# Reading an antibody interface on an acetyltransferase

A tyrosine on a strand of the target, an acetyltransferase, marks a site that also offers nonpolar side chains, two adjacent acidic residues and a polar loop. Our binder is an antibody Fv.

Target: MIKIRNPNSGEERMINKVLGDEVTLAQAQDHAGYYDMDNHQFIPKLNENDEVIGFVETSENSILWEILI

Starting design: VH: QVQLLESGGKLVKPGGSLRLSCAASGFTFHLSNMIWIRQAPGKGLEWISYIHFVDSAAIYADSLMGRFTISRDNAKNSLYLQMNSLRTEDTAVYYCARTLLKQVGEYGFVYKVDHWGQGTLVTVSS VL: DIVMTQSPLSLPVTPGEPASISCRSSQSLVNSYGVNNVEWYLQKPGQSPQLLIYLVSNRASGVPDRFSGSGSGTDFTLKISRVEAEDAGVYYCMQLSHWPWTFGGGTKVEIK

Predicted complex (target, then binder):
Amino acid sequence: MIKIRNPNSGEERMINKVLGDEVTLAQAQDHAGYYDMDNHQFIPKLNENDEVIGFVETSENSILWEILI
Amino acid sequence: QVQLLESGGKLVKPGGSLRLSCAASGFTFHLSNMIWIRQAPGKGLEWISYIHFVDSAAIYADSLMGRFTISRDNAKNSLYLQMNSLRTEDTAVYYCARTLLKQVGEYGFVYKVDHWGQGTLVTVSS
Amino acid sequence: DIVMTQSPLSLPVTPGEPASISCRSSQSLVNSYGVNNVEWYLQKPGQSPQLLIYLVSNRASGVPDRFSGSGSGTDFTLKISRVEAEDAGVYYCMQLSHWPWTFGGGTKVEIK
């Protein structure tokens, strides 16, 4: 699981590749969808060098969520 | 400049253990997937392990038979390979490599292995 | 595991002539998105492999346009339109479509 933050609202969410204990590396490899505890889907956002810079929610993709360490 | 520098390779006896390190710089390590690949002297390449940046979940080649463990320390920008129960067949140069994502369509992603370290030699011999 | 079979094993080439290297997989490399994921690398003596081609046909940054890749399904090809001395080394294909990721056995390109 990783923590992400909406920089506009300050809202934080925990996301995983699949809900709960269902995360597998096969699913991580073939589908970039990440899900929060309420099953909202996120995908990684890449820069022009194909590096991950954050996540966007697929239903509202205007906000780049920051990854918290 | 992306840099990967492996270390820790040395001569060990069969049945022994060894830990390899990979020092990373020039990119955001904690947001990167990483792999280990090995090459036996005069032979081809073999992927051996992968670690995901989310939750550090790992995949291993079946040929390792559970003897190796990949791990990472994001605070130190370092990737590790713990090797146990070493065999002569494990003699190889070990490379770490960075794995990027490429988006394919709206929701699909595939892997791209873009940068390799210089390698570190592990020799397993009596 | 998917077996990647490269041919030829050795390829002596006269400078300025074309070269072609084949890589055949034991099963389809088309993933659930309809994409084949094959990479090509060049390894010179004493060096790490360097990426030439990703996703079957895309040149990596800084790779000359004399290198091209093609293929789909189980049959993939790397072509060098006019071989130069600096192209000598061992070429590997790699499939990244299915776990475990596997490499071809390599093709040694020698300049005559």

All structures and binding outcomes here are computational estimates, and none has been measured. Numbering runs sequentially along each chain, making that target tyrosine Tyr34.

## Trial 1: Heavy-chain F109L and K112F

Problem: Heavy-chain Phe109 rests against target Ala32, Ile43, Pro44 and Leu46, while heavy-chain Lys112 forms a salt bridge with target Asp50. Do F109L and K112F together damage binding?

Solution: They do; predicted binding suffers greatly, and the starting design stays. No reliable pose emerges. Losing the ring, the charge pair or both could be responsible.

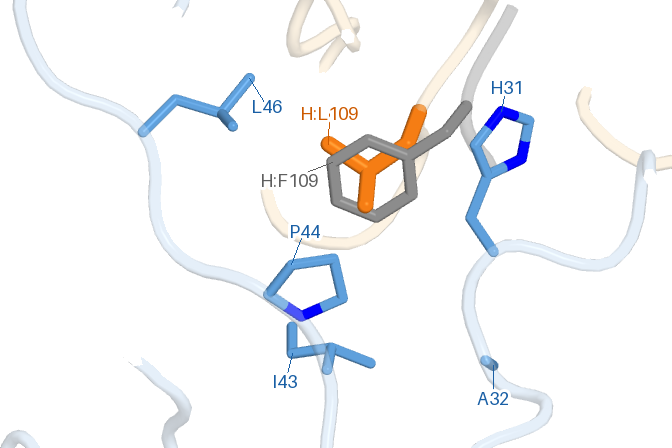
Heavy-chain F109L, with the old side chain gray, the new one orange, and target residues including Ile43, Pro44 and Leu46 blue. Throughout, dashed lines are the polar contacts of just the one model drawn; a bond that most other predictions lack is treated as absent in the text.

## Trial 2: Heavy-chain F109L and Y111D

Problem: Besides the contacts of heavy-chain Phe109, nearby Tyr111 lies against target Gln29 and hydrogen-bonds to its backbone. Is binding worse or better with F109L and Y111D?

Solution: Worse, by prediction, so neither is kept. The pose shifts: Leu109 meets target Tyr34 and Pro44, and Asp111 finds no steady partner. Both rings probably help seat the loop, but their contributions cannot be separated.

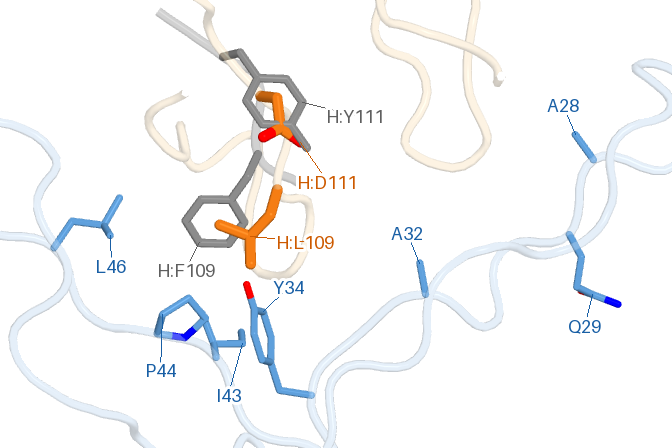
Heavy-chain F109L and Y111D with target Gln29, Tyr34, Ile43 and Pro44.

## Trial 3: Heavy-chain H30F and light-chain H98Y

Problem: Heavy-chain His30 touches target Ile69, and light-chain His98 has no steady contact. How do H30F and H98Y alter recognition?

Solution: Predicted recognition improves greatly, and both are carried forward. Phe30 meets target Ile2 and Ile67, while Tyr98 reaches target Ala26 and Gln27. Heavy-chain Val54 gains a backbone hydrogen bond with target Met1, though some other contacts lapse. Phenylalanine plausibly suits the isoleucines and tyrosine adds reach, but neither earns the credit alone.

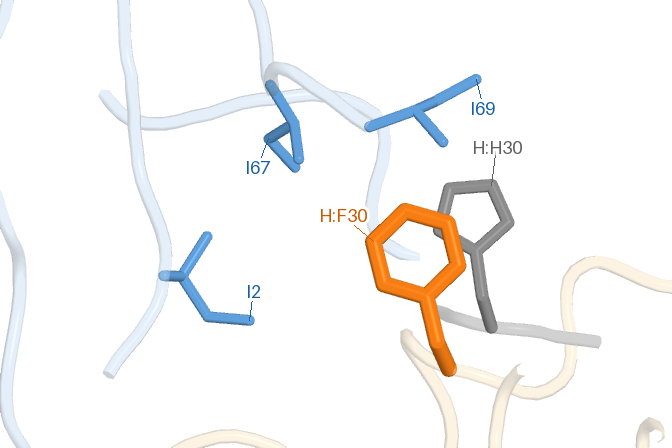
Heavy-chain H30F with target Ile2, Ile67 and Ile69.

## Trial 4: Heavy-chain R98E

Problem: Heavy-chain Arg98, in CDR-H3, forms a salt bridge with target Glu51. Suppose we introduce R98E: what happens to binding?

Solution: Predicted binding falls sharply, so arginine stays. The variant has no dependable pose. Reversing the charge probably turns attraction into repulsion beside the target's acidic pair.

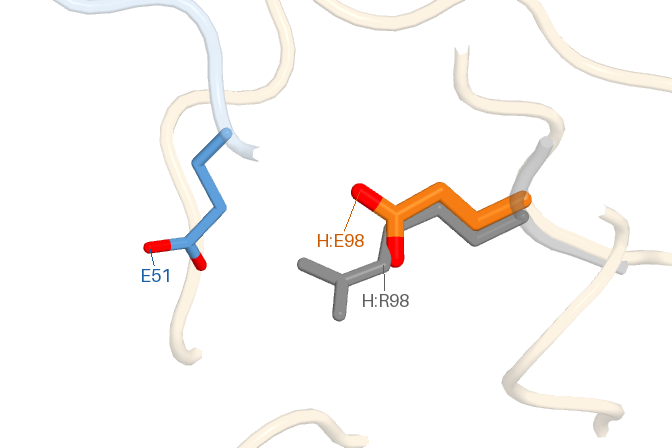
Heavy-chain R98E, laid onto the earlier design's pose, with target Glu51.

## Trial 5: Light-chain S32W

Problem: Light-chain Ser32, in CDR-L1, hydrogen-bonds to target His31. Should S32W be avoided?

Solution: Yes, modelled binding drops, and serine stays. Tryptophan lies against His31, whose hydrogen bond passes to light-chain Tyr33. Despite added contacts elsewhere, a small polar residue seems better suited to this target loop.

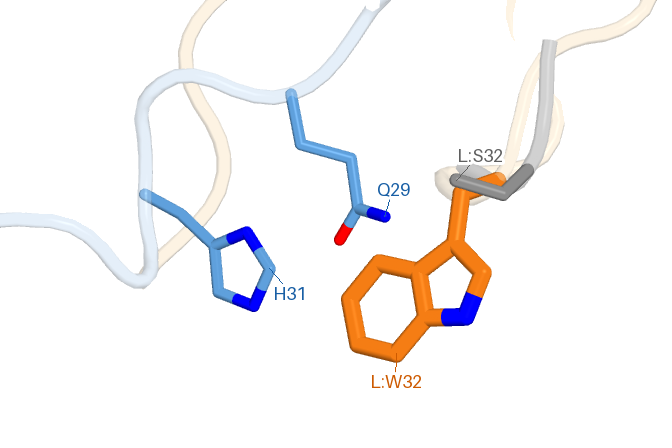
Light-chain S32W with target Gln29 and His31.

## Trial 6: Heavy-chain F53P and L101Y

Problem: Heavy-chain Phe53 contacts target Ile2, Val52 and Phe55, and heavy-chain Leu101 contacts target Leu46. Do F53P and L101Y harm binding?

Solution: They do; computed binding suffers severely, and both are discarded. No trustworthy pose remains. Proline may distort CDR-H2 while removing its aromatic contact, or tyrosine may crowd the interface.

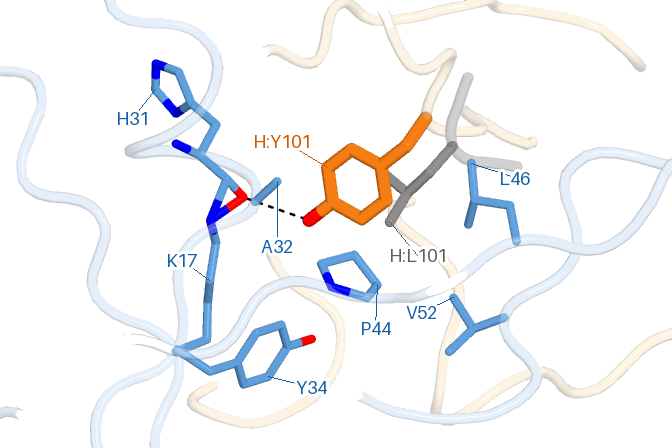
Heavy-chain L101Y with target Tyr34, Pro44, Leu46 and Val52.

## Trial 7: Heavy-chain D55S

Problem: Heavy-chain Asp55, in CDR-H2, only grazes target Met1, Asn16 and Lys17. Is binding worse or better with D55S?

Solution: Better, by prediction, and this becomes the best design so far. Serine itself makes little contact, but heavy-chain His52 gains a hydrogen bond to target Asp30, and heavy-chain Phe53 and Ile59 reach target Tyr34 and Val23, respectively. A smaller, neutral residue may let its neighbours settle.

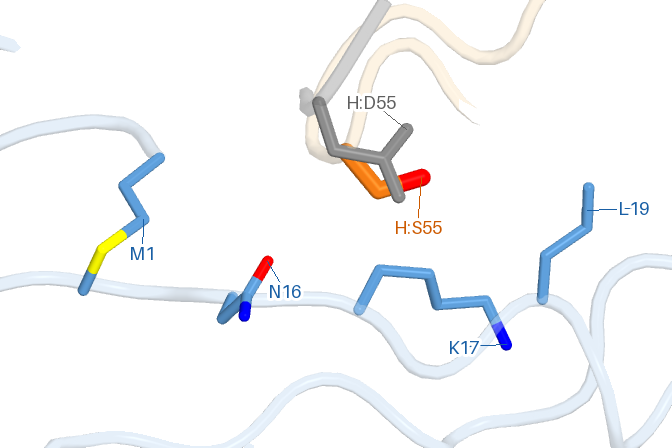
Heavy-chain D55S with target Met1, Asn16, Lys17 and Leu19.

## Trial 8: Light-chain S97I

Problem: Light-chain Ser97, in CDR-L3, shares a backbone hydrogen bond with target Ala28. How does S97I alter recognition?

Solution: Predicted recognition is about unchanged, and serine stays. A few contacts elsewhere disappear, but the bond survives, presumably because it needs no side-chain atoms.

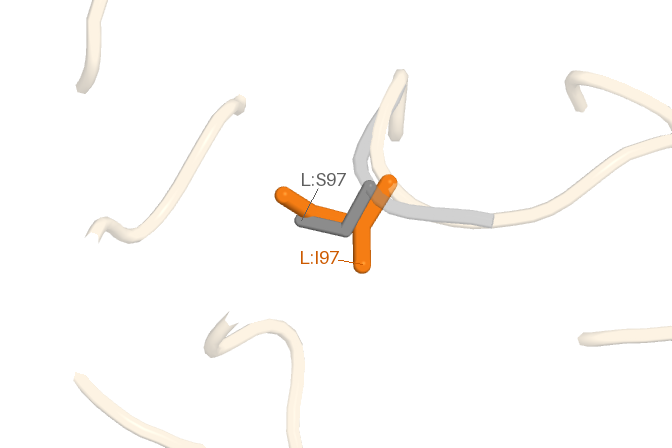
Light-chain S97I, with no target residue near enough to draw.

## Trial 9: Heavy-chain F30L

Problem: Heavy-chain Phe30, in CDR-H1, now rests on target Ile67 and Ile69. If we introduce F30L, what happens to binding?

Solution: Modelled binding roughly stays put, and phenylalanine is retained. Leucine merely brushes target Ile2, suggesting that the ring's contacts are dispensable.

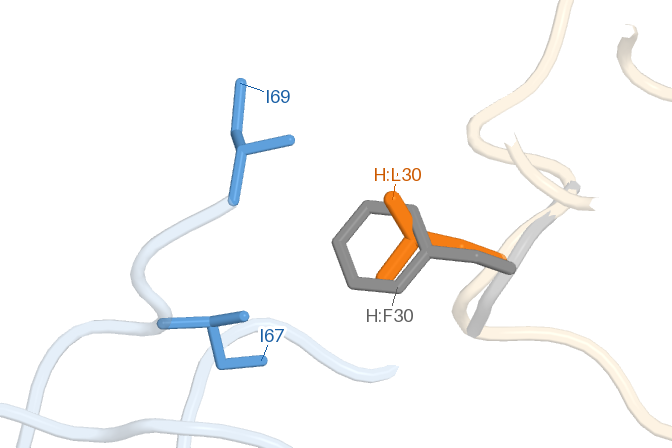
Heavy-chain F30L with target Ile67 and Ile69.

## Trial 10: Heavy-chain A58V

Problem: Heavy-chain Ala58 just reaches target Leu19. Should A58V be avoided?

Solution: Yes, binding is predicted to drop, so alanine stays. Valine has no steady contact, heavy-chain Ile59 switches from target Val23 to Leu25, and heavy-chain His52 loses its bond to target Asp30. The branched side chain may disturb CDR-H2.

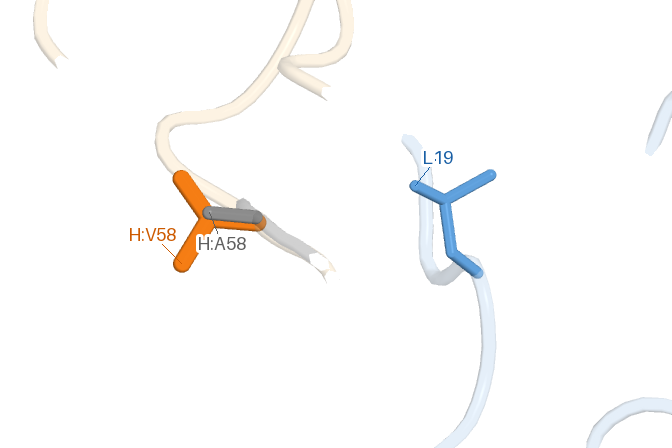
Heavy-chain A58V with target Leu19.

## Trial 11: Heavy-chain F27E

Problem: Heavy-chain Phe27, in CDR-H1, skims target Glu51. Does F27E damage binding?

Solution: It doesn't; predicted binding is about stable, though the replacement is not kept. Glutamate makes no steady contact, so this position probably lies too far out for its charge to matter.

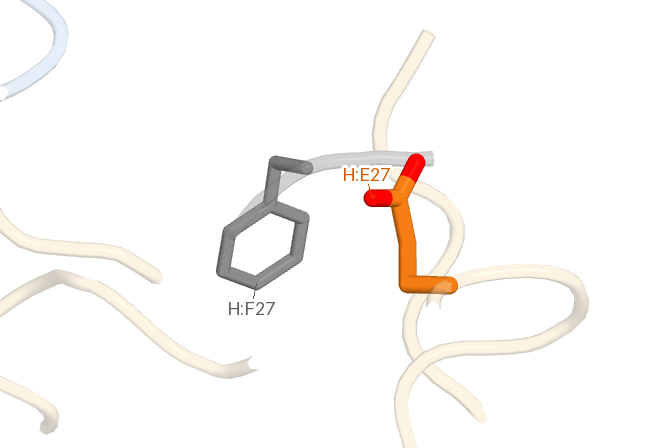
Heavy-chain F27E, with the old binder laid onto the new pose and no target residue near enough to draw.

## Trial 12: Heavy-chain V54E

Problem: Heavy-chain Val54 nestles against target Asn16, Lys17 and Tyr34 and shares a backbone hydrogen bond with target Met1. Is binding worse or better with V54E?

Solution: Far worse, as computed, and valine stays. Glutamate bonds to the Met1 backbone but loses the packing. Even beside a lysine, this spot appears to favor a compact nonpolar group over a carboxylate.

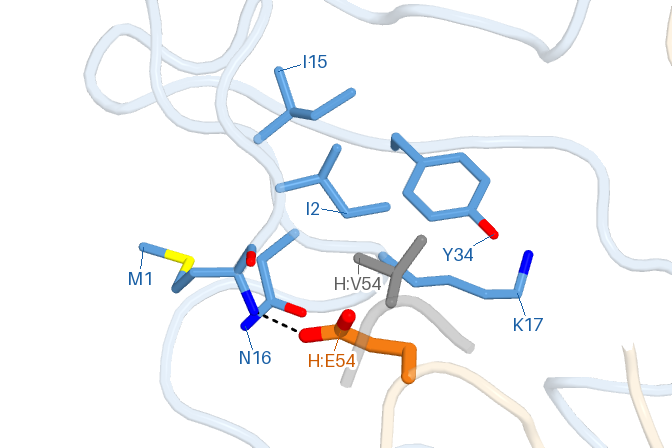
Heavy-chain V54E with target Met1, Asn16, Lys17 and Tyr34.

## Trial 13: Light-chain W99F

Problem: Light-chain Trp99 touches target Ala28 and hydrogen-bonds to the backbone of target Gln27. How does W99F alter recognition?

Solution: Modelled recognition hardly changes, and tryptophan stays. Phenylalanine keeps the Ala28 contact without the hydrogen bond, so a ring alone seems sufficient.

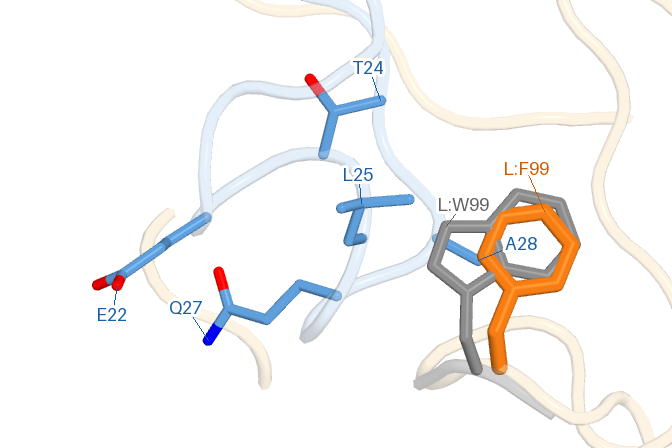
Light-chain W99F with target Leu25, Gln27 and Ala28.

## Trial 14: Heavy-chain F30H and Y111F

Problem: Heavy-chain Phe30 contacts target Ile67 and Ile69, while heavy-chain Tyr111 lies along target Ala28, Gln29 and Asp30. Suppose we introduce F30H and Y111F: what happens?

Solution: Predicted binding decreases, and neither is kept. His30 retains only Ile69, Phe111 preserves the tyrosine's packing, and heavy-chain Phe53 loses target Ile2 and Tyr34. A more polar ring among isoleucines could explain this, but the missing hydroxyl cannot be excluded.

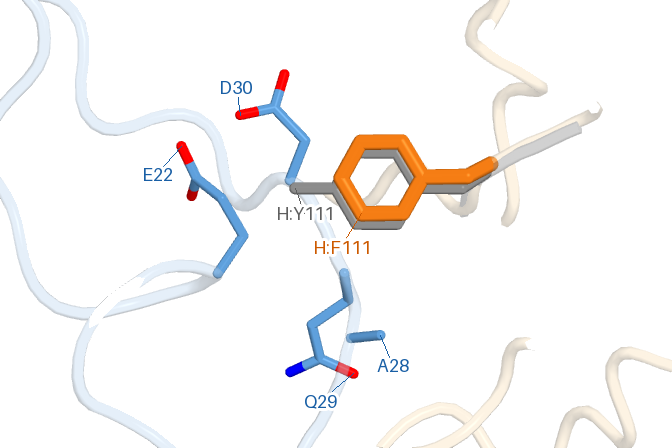
Heavy-chain Y111F with target Glu22, Ala28, Gln29 and Asp30.

## Trial 15: Heavy-chain H52Q

Problem: Heavy-chain His52 sits against target Lys17, Leu19 and Tyr34 and hydrogen-bonds to target Asp30. Should H52Q be avoided?

Solution: Yes, expected binding drops, so histidine stays. Glutamine still meets Lys17 and Leu19 and bonds to the Lys17 backbone, but gives up Tyr34 and Asp30. The flat ring probably combines packing and hydrogen bonding better than a flexible amide.

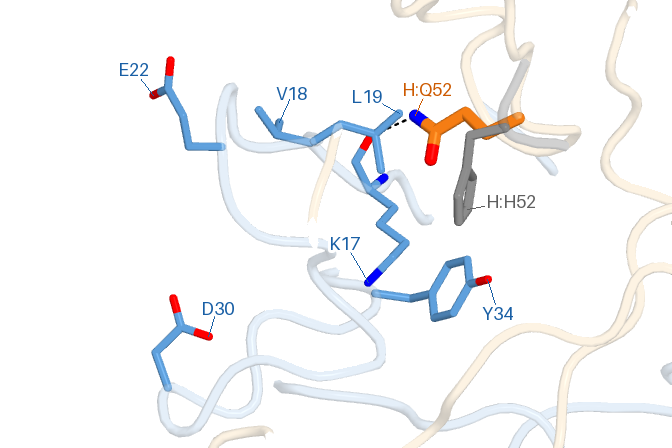
Heavy-chain H52Q with target Lys17, Leu19, Asp30 and Tyr34.

## Trial 16: Heavy-chain F53L

Problem: Heavy-chain Phe53 fits against target Ile2, Tyr34 and Phe55. Does F53L damage binding?

Solution: It does; predicted binding suffers greatly, and phenylalanine stays. Leucine only grazes Ile2 and Tyr34, and neighbouring CDR-H2 contacts lapse. Being nonpolar seems insufficient here without the ring's reach and flat face.

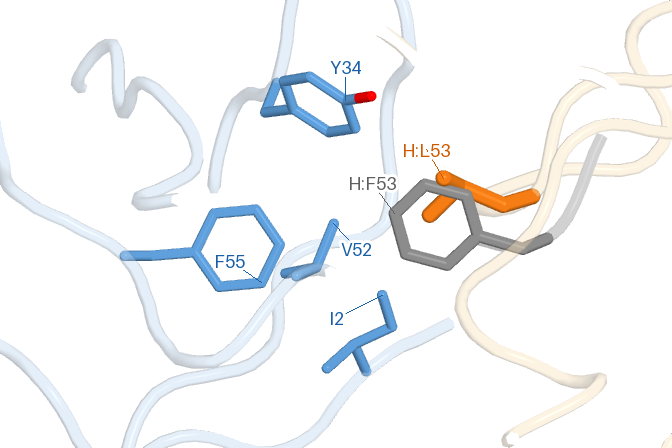
Heavy-chain F53L with target Ile2, Tyr34, Val52 and Phe55.

## What this target wants from a binder

The overall best design carries heavy-chain H30F and D55S with light-chain H98Y. Its interface is modelled with confidence, and it is predicted to bind far better than the start.

Final design: VH: QVQLLESGGKLVKPGGSLRLSCAASGFTFFLSNMIWIRQAPGKGLEWISYIHFVSSAAIYADSLMGRFTISRDNAKNSLYLQMNSLRTEDTAVYYCARTLLKQVGEYGFVYKVDHWGQGTLVTVSS VL: DIVMTQSPLSLPVTPGEPASISCRSSQSLVNSYGVNNVEWYLQKPGQSPQLLIYLVSNRASGVPDRFSGSGSGTDFTLKISRVEAEDAGVYYCMQLSYWPWTFGGGTKVEIK

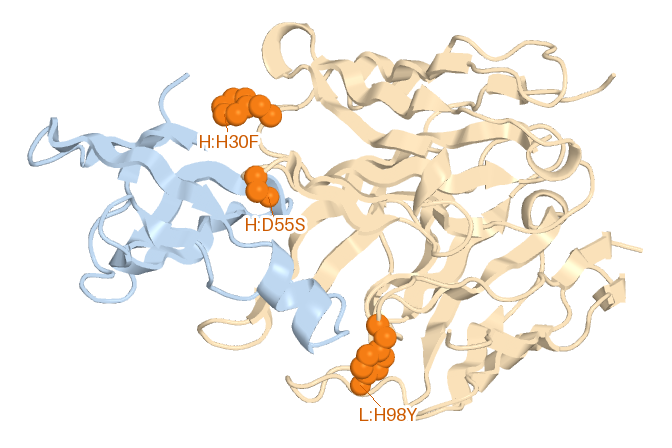
The whole final complex, with the target pale blue, the binder pale orange and side chains that differ from the start as orange spheres.

Around target Tyr34, the predictions favor a closely fitted heavy-chain loop: histidine at 52, an aromatic ring at 53, a compact nonpolar residue at 54, and small, neutral residues at 55 and 58. Opposite target Asp50 and Glu51 they favor positive charge, supplied by heavy-chain Arg98, Lys102 and Lys112, though only Arg98 is tested alone.

Paired replacements suggest keeping the rings of heavy-chain Phe109 and Tyr111, and combining light-chain Tyr98 with a nonpolar residue at heavy-chain 30, where leucine serves about as well as phenylalanine. Heavy-chain 27 and light-chain 97 and 99 tolerate the replacements tried.

The predictions argue against glutamate at heavy-chain 54 or 98, removing the rings at heavy-chain 52 or 53, and adding bulk at heavy-chain 58 or light-chain 32.